A minibinder against an Amycolatopsis DNA ligase

The target is an ATP-dependent DNA ligase from Amycolatopsis.

Target sequence: MSERRPAFVLHEHWRPRHHFDLRLEEDGVLRSWAVPRGLPPDPAENRLAVAVPDHALDHLAYEDETKKVADTGWWEEHDRTAKRILFTLHGRAGAVRYALIRTARDWLLHRTQDQPTP

Starting binder sequence: MKKELTEEELIEKLRKKIVKKFDKIIKKSGLSKKQLSFAVPNIVYDLMYAYGIDPNSEEGLDLKIDLGGIAEDILEEEIKKYKKKKKKQ

A model of the two together, with the target as the first chain:
Amino acid sequence: MSERRPAFVLHEHWRPRHHFDLRLEEDGVLRSWAVPRGLPPDPAENRLAVAVPDHALDHLAYEDETKKVADTGWWEEHDRTAKRILFTLHGRAGAVRYALIRTARDWLLHRTQDQPTP
Amino acid sequence: MKKELTEEELIEKLRKKIVKKFDKIIKKSGLSKKQLSFAVPNIVYDLMYAYGIDPNSEEGLDLKIDLGGIAEDILEEEIKKYKKKKKKQ
């Protein structure tokens, strides 16, 4: 049986300037991207996702004076290639599907047109 | 004496240069917001290389995040200006 759902956290962070960190549990670590403007609100807008070093799993609940948990829950992968990860975040307000798209020089985060249905 | 710019003044000077470049790119391009978002990583890397900072280094990571956010804010603002101008015609 599937043992458990992999976790995610979206941190809101105020250093060096206001941005967000998306962290996805995979292979015992948190795969992480800094997303300066946060998760994209609609499919017409892709947002920069800067790949950053992996973090240990104990970072899932980490907070300090400049970093707070903005959303948390679990995520599921739907498809993966060298240049694209299609996934759904199951956060506090429900499920939203995204794609991380690798470009030549970093990633973009895209909210998909088609969203999960009940 | 002439003056030495503070760190904040140097950063503001850089920000103004970035705004100028983005305005020029948007005016020349005719590209949509979605299409322009694909340019953001390249613009950030080009700016960092021009300033002698390796975007893939630990030392460059915070700057890459900052420049990325600034570039995206500027693109959004310029797209709004373009839409308003087009609507008036």

All structures and binding effects here are computed, and would need experiments to confirm them.

The first round makes the binder substitutions P41T, I65F and E76D, and the variant is predicted to bind worse. Neither it nor the starting design can be placed reliably on the target, so contacts offer no explanation. The starting design remains the parent, the best design so far.

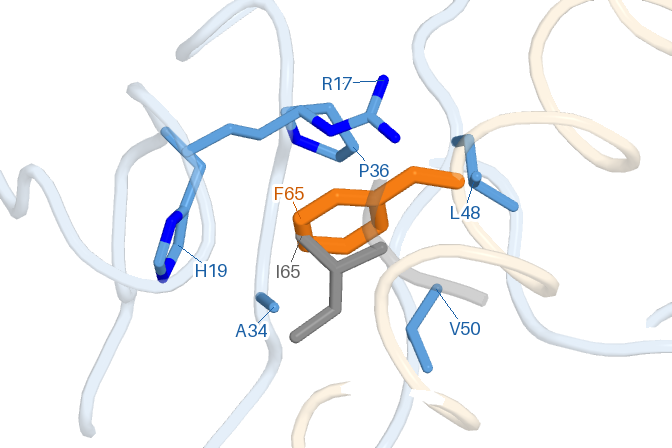
I65F near target Arg17, His19, Ala34, Pro36, Leu48 and Val50, with the old side chain gray, the new one orange and target residues blue. Each close-up shows one of several predicted models, with close polar atoms joined by dashes; the text goes by what most predictions agree on, which may be fewer bonds.

Round two combines D46E, D66K and I70R, giving what is expected to be a weaker binder. Its position on the target is again uncertain, and no single substitution can be blamed. The parent is kept.

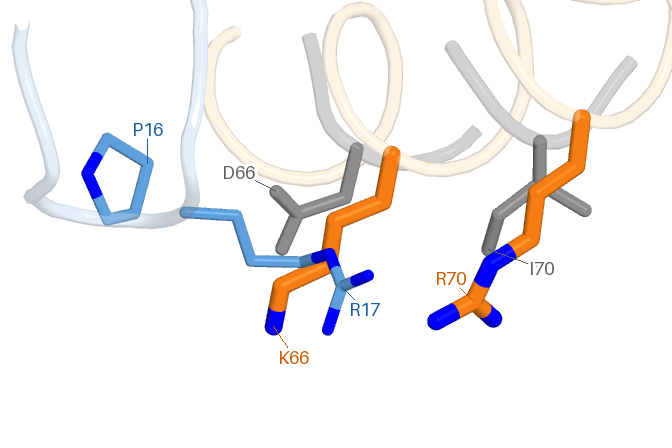
D66K and I70R with target Pro16 and Arg17.

Round three introduces N42E in the binder's second helix and is predicted to bind better. With Asn42 there was no well-defined complex; now Glu42 rests against target Arg105 and forms a salt bridge with it. Pairing a carboxylate with this loop arginine plausibly helps fix the binder's orientation. The variant becomes the parent.

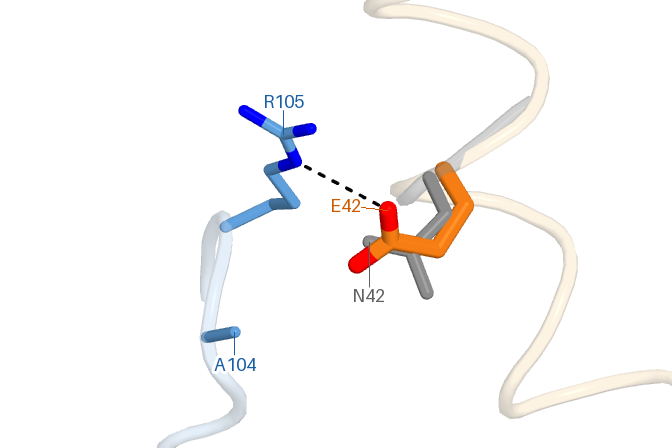
N42E with target Ala104 and Arg105.

In round four, K64R, D66V and D73E alter the third helix, and predicted binding is worse. In the parent, Lys64 lies against target Val50 and pairs with Asp106, Asp66 grazes target Pro16 and Arg17, and Asp73 forms salt bridges with target Arg17 and Arg37. The variant has no dependable placement, and the effects of its substitutions cannot be separated. All are dropped.

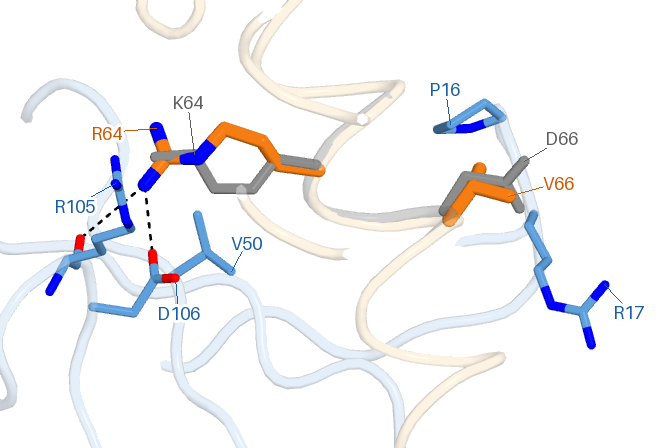
K64R and D66V with target Pro16, Arg17, Val50, Arg105 and Asp106.

Round five makes K64V alone, which is expected to give a much weaker binder. Lysine offers both a hydrocarbon stem to target Val50 and a charged tip to target Asp106. Valine is short and nonpolar, and the complex is no longer well defined, suggesting that Asp106 needs a polar partner here. Lys64 stays.

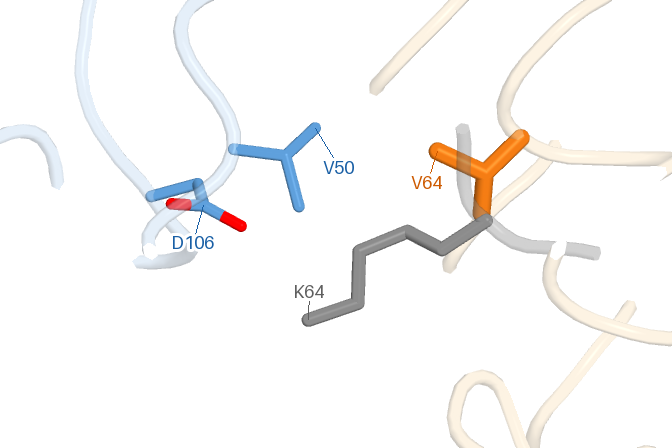
K64V laid onto the earlier design's pose, with target Val50 and Asp106.

With D66E, round six is predicted to bind about as well as the parent. Where Asp66 only brushes target Pro16 and Arg17, the longer glutamate settles against Arg17. The closer contact brings no evident benefit, and the parent is unchanged.

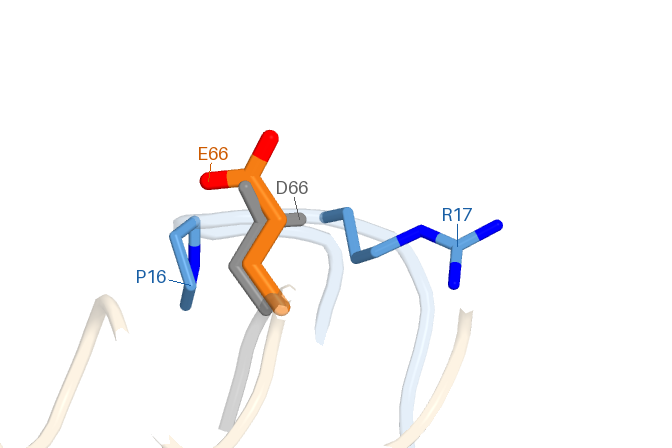
D66E with target Pro16 and Arg17.

Round seven places E76N in the third helix, and the result is predicted to bind far worse. Glu76 forms a salt bridge with target Arg37, despite lying near the like charge of target Glu45. Neutral asparagine leaves the binder without a clear docking position, so the attraction probably outweighs the repulsion. Glu76 is retained.

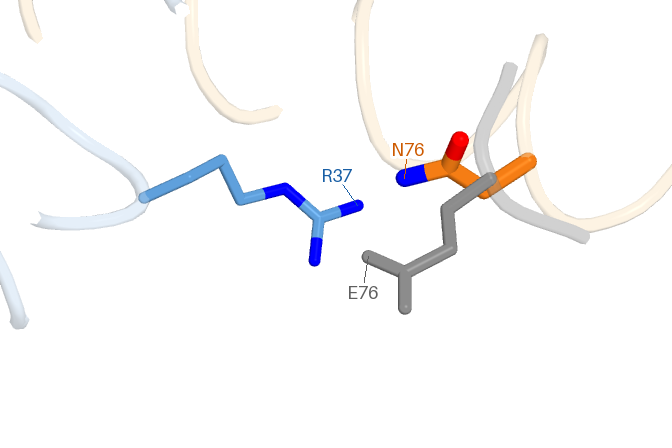
E76N with target Arg37.

Round eight brings Q35E to the second helix, and a much stronger binder is expected. Neither residue at position 35 touches the target consistently. Elsewhere, binder Asp46 gains a salt bridge with target Arg105, and binder Tyr45 moves its hydrogen bond from the Arg105 backbone to target Asp106. Binder Pro41 leaves target Leu108, while binder Lys33 comes near the like charge of target Arg37. The added negative charge may favor a small shift on this arginine-rich surface, though no direct contact explains the gain. This variant is the new parent.

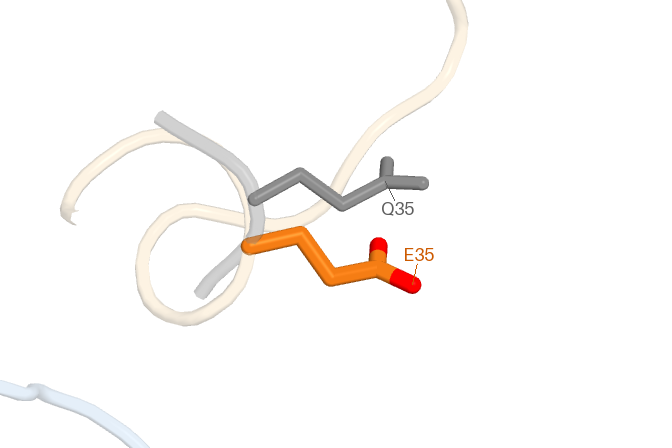
Q35E, with no target residue close enough to be drawn.

The substitution in round nine, E72Q, is predicted to make binding far worse. In the third helix, Glu72 nestles against target Arg37, Arg47 and Leu48 and hydrogen bonds to the Leu48 backbone. Glutamine preserves all this and adds a hydrogen bond to the backbone of target Asn46. Elsewhere, binder Asp46 loses its bridge to target Arg105, and binder Lys33 is no longer near target Arg37. The likely cost is the missing negative charge beside the arginines, which a similar shape cannot replace. Glu72 stays.

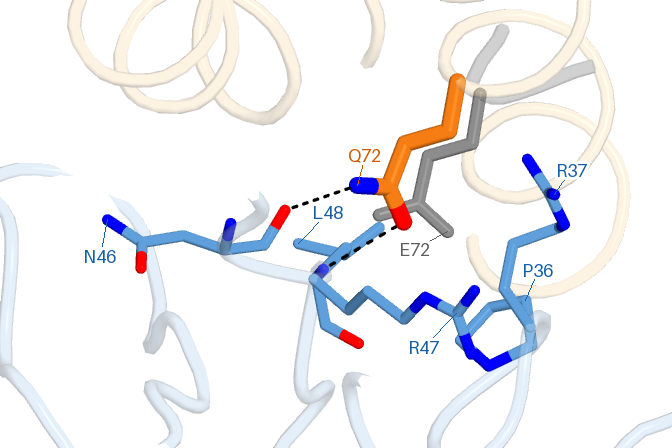
E72Q with target Pro36, Arg37, Asn46, Arg47 and Leu48.

Round ten tries L61F in the third helix and is expected to yield a much weaker binder. Leu61 makes a hydrophobic contact with target Val52, whereas the variant cannot be placed with confidence. The rigid aromatic ring may be too bulky for this spot, and it is not kept.

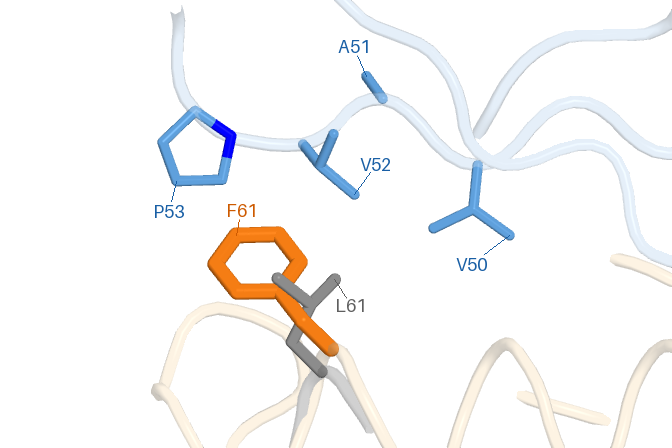
L61F with target Val50, Ala51, Val52 and Pro53.

Round eleven joins E8L, K34P and L61V in a design predicted to bind far worse. In the parent, Glu8 has no lasting target contact, Lys34 touches target Ala44 and shares a backbone-to-backbone hydrogen bond with it, and Leu61 meets target Val52. The variant lacks a settled position. Proline could disturb the backbone pairing, and valine could fall short of Val52, but neither effect is isolated. The parent stands.

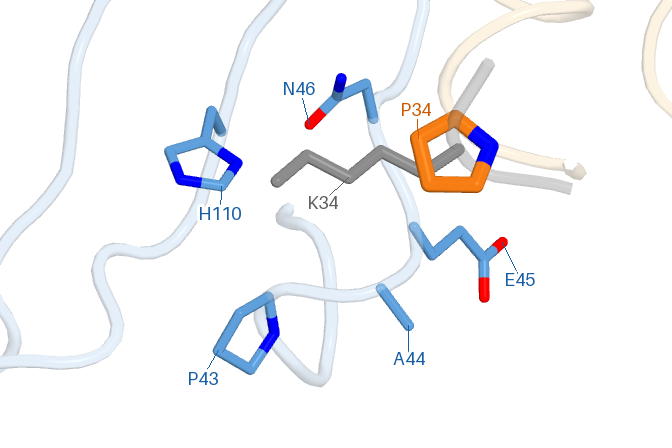
K34P with target Pro43, Ala44, Glu45, Asn46 and His110.

Round twelve combines K28T, D66E and K88A, and is predicted to bind better. Binder positions 28 and 88 make no persistent target contact before or after, and residue 66 lies against target Arg17 as either acid. Removing lysines may suit the target's positive surface, particularly as D66E alone made no clear difference in an earlier parent. The contacts do not settle the question, and all three substitutions pass into the new parent.

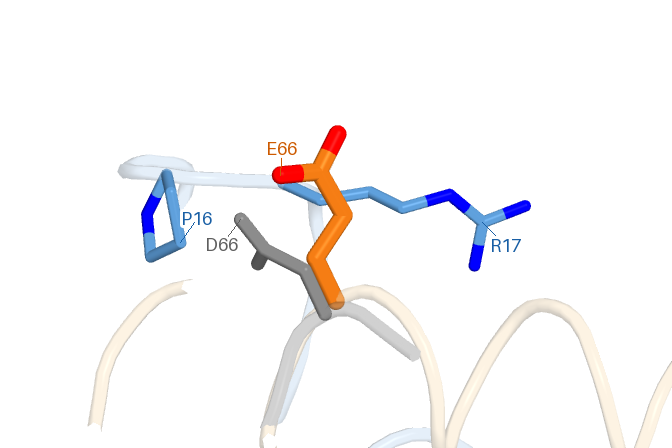
D66E beside target Pro16 and Arg17.

In round thirteen, E76D leaves predicted binding about the same. Aspartate keeps both the salt bridge to target Arg37 and the proximity to target Glu45. Set beside the similarly sized asparagine of round seven, it suggests that charge matters more than length here. The parent keeps Glu76.

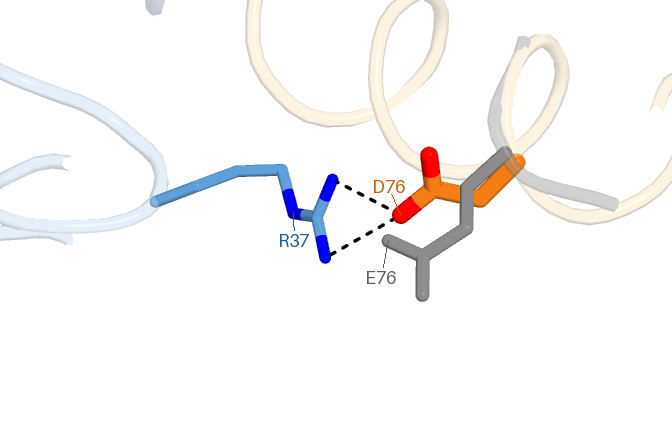
E76D with target Arg37.

Round fourteen makes I65Y in the third helix, and the variant is expected to be a weaker binder. Ile65 sits against target His19, Ala34 and Val50, all in strands. Tyrosine keeps these neighbors and reaches target Pro16, which binder Glu66 now touches too. No lost contact accounts for the decline; perhaps a large ring with a polar tip fits this patch less comfortably. Ile65 is retained.

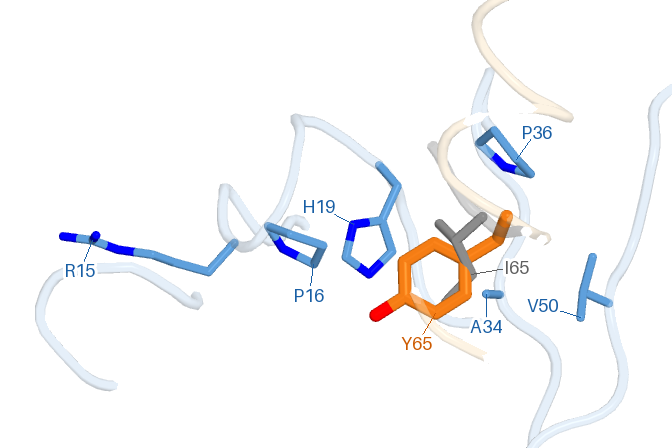
I65Y with target Arg15, Pro16, His19, Ala34, Pro36 and Val50.

Round fifteen introduces I25L, M48L and D73E, with little change in expected binding. Binder positions 25 and 48 have no steady partner on the target in either form. Asp73 pairs with target Arg37 in this parent, while Glu73 pairs with target Arg17, so one salt bridge may stand in for the other. Binder Glu66 gains contact with target Pro16, as binder Pro41 and Ile65 lose target Arg105 and Val50, respectively. None of the substitutions is adopted.

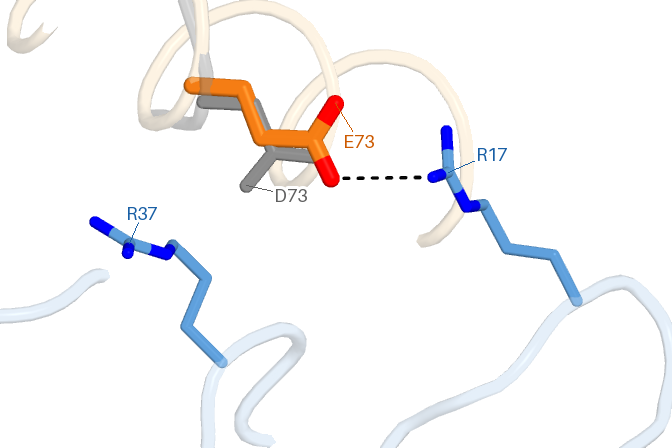
D73E with target Arg17 and Arg37.

With K64H, round sixteen is predicted to bind much like the parent. Histidine still lies against target Val50 and replaces the salt bridge to target Asp106 with a hydrogen bond, supporting the idea that a polar partner suffices. Binder Pro41 gains contact with Asp106, while binder Ile65 loses Val50 and binder Asp46 loses its bridge to target Arg105. Losing that bridge is therefore unlikely, by itself, to explain round nine. The parent keeps Lys64.

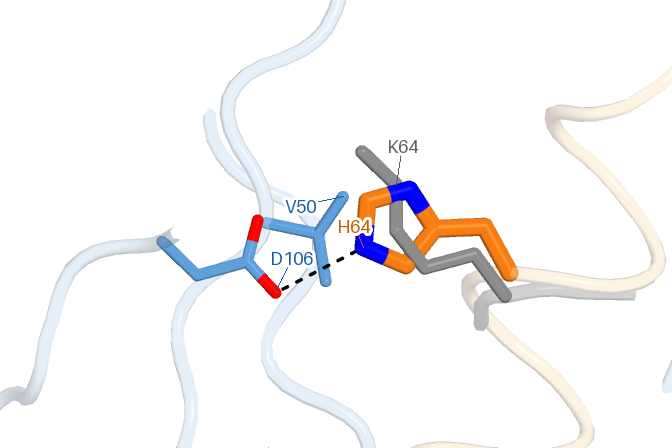
K64H with target Val50 and Asp106.

The best design is that of round twelve, carrying K28T, Q35E, N42E, D66E and K88A. It is predicted to bind far better than the starting design, with a confidently modelled interface.

Final binder sequence: MKKELTEEELIEKLRKKIVKKFDKIIKTSGLSKKELSFAVPEIVYDLMYAYGIDPNSEEGLDLKIELGGIAEDILEEEIKKYKKKKKAQ

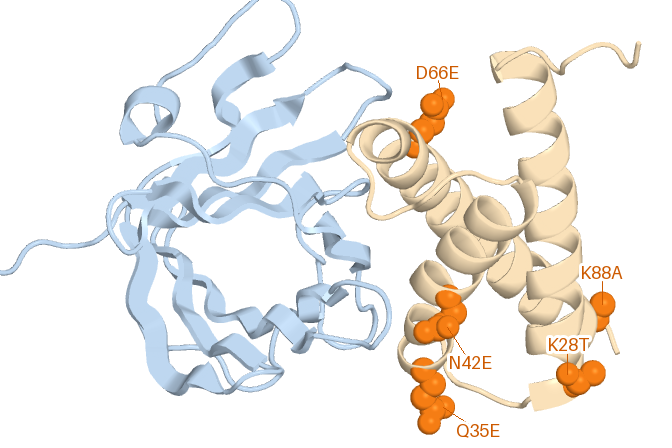
The whole final complex, with the target pale blue, the binder pale orange and side chains that differ from the start as orange spheres.

The predictions favor a binder whose second and third helices present acids to the target's arginines: Glu42 and Asp46 to Arg105, Glu72 to Arg37 and Arg47, and Asp73 and Glu76 to Arg37. Either acid appears acceptable at binder positions 66, 73 and 76. A more negative charge away from direct contacts also seems helpful, most clearly at position 35.

Alongside these charges, the predictions favor aliphatic side chains, with binder Leu61 on target Val52 and binder Ile65 on target His19, Ala34 and Val50. Binder position 64 suits a residue that can both touch target Val50 and bond to Asp106, as lysine and histidine do; arginine appears only in an unfavorable combination. Binder Phe38 on target Thr103 and Leu108, and binder Tyr45 on target Arg105 and Asp106, also belong to the modelled interface but are untested. The changes to avoid, by these predictions, are neutralizing position 72 or 76, putting a short nonpolar residue at 64, and placing aromatic bulk at 61 or 65.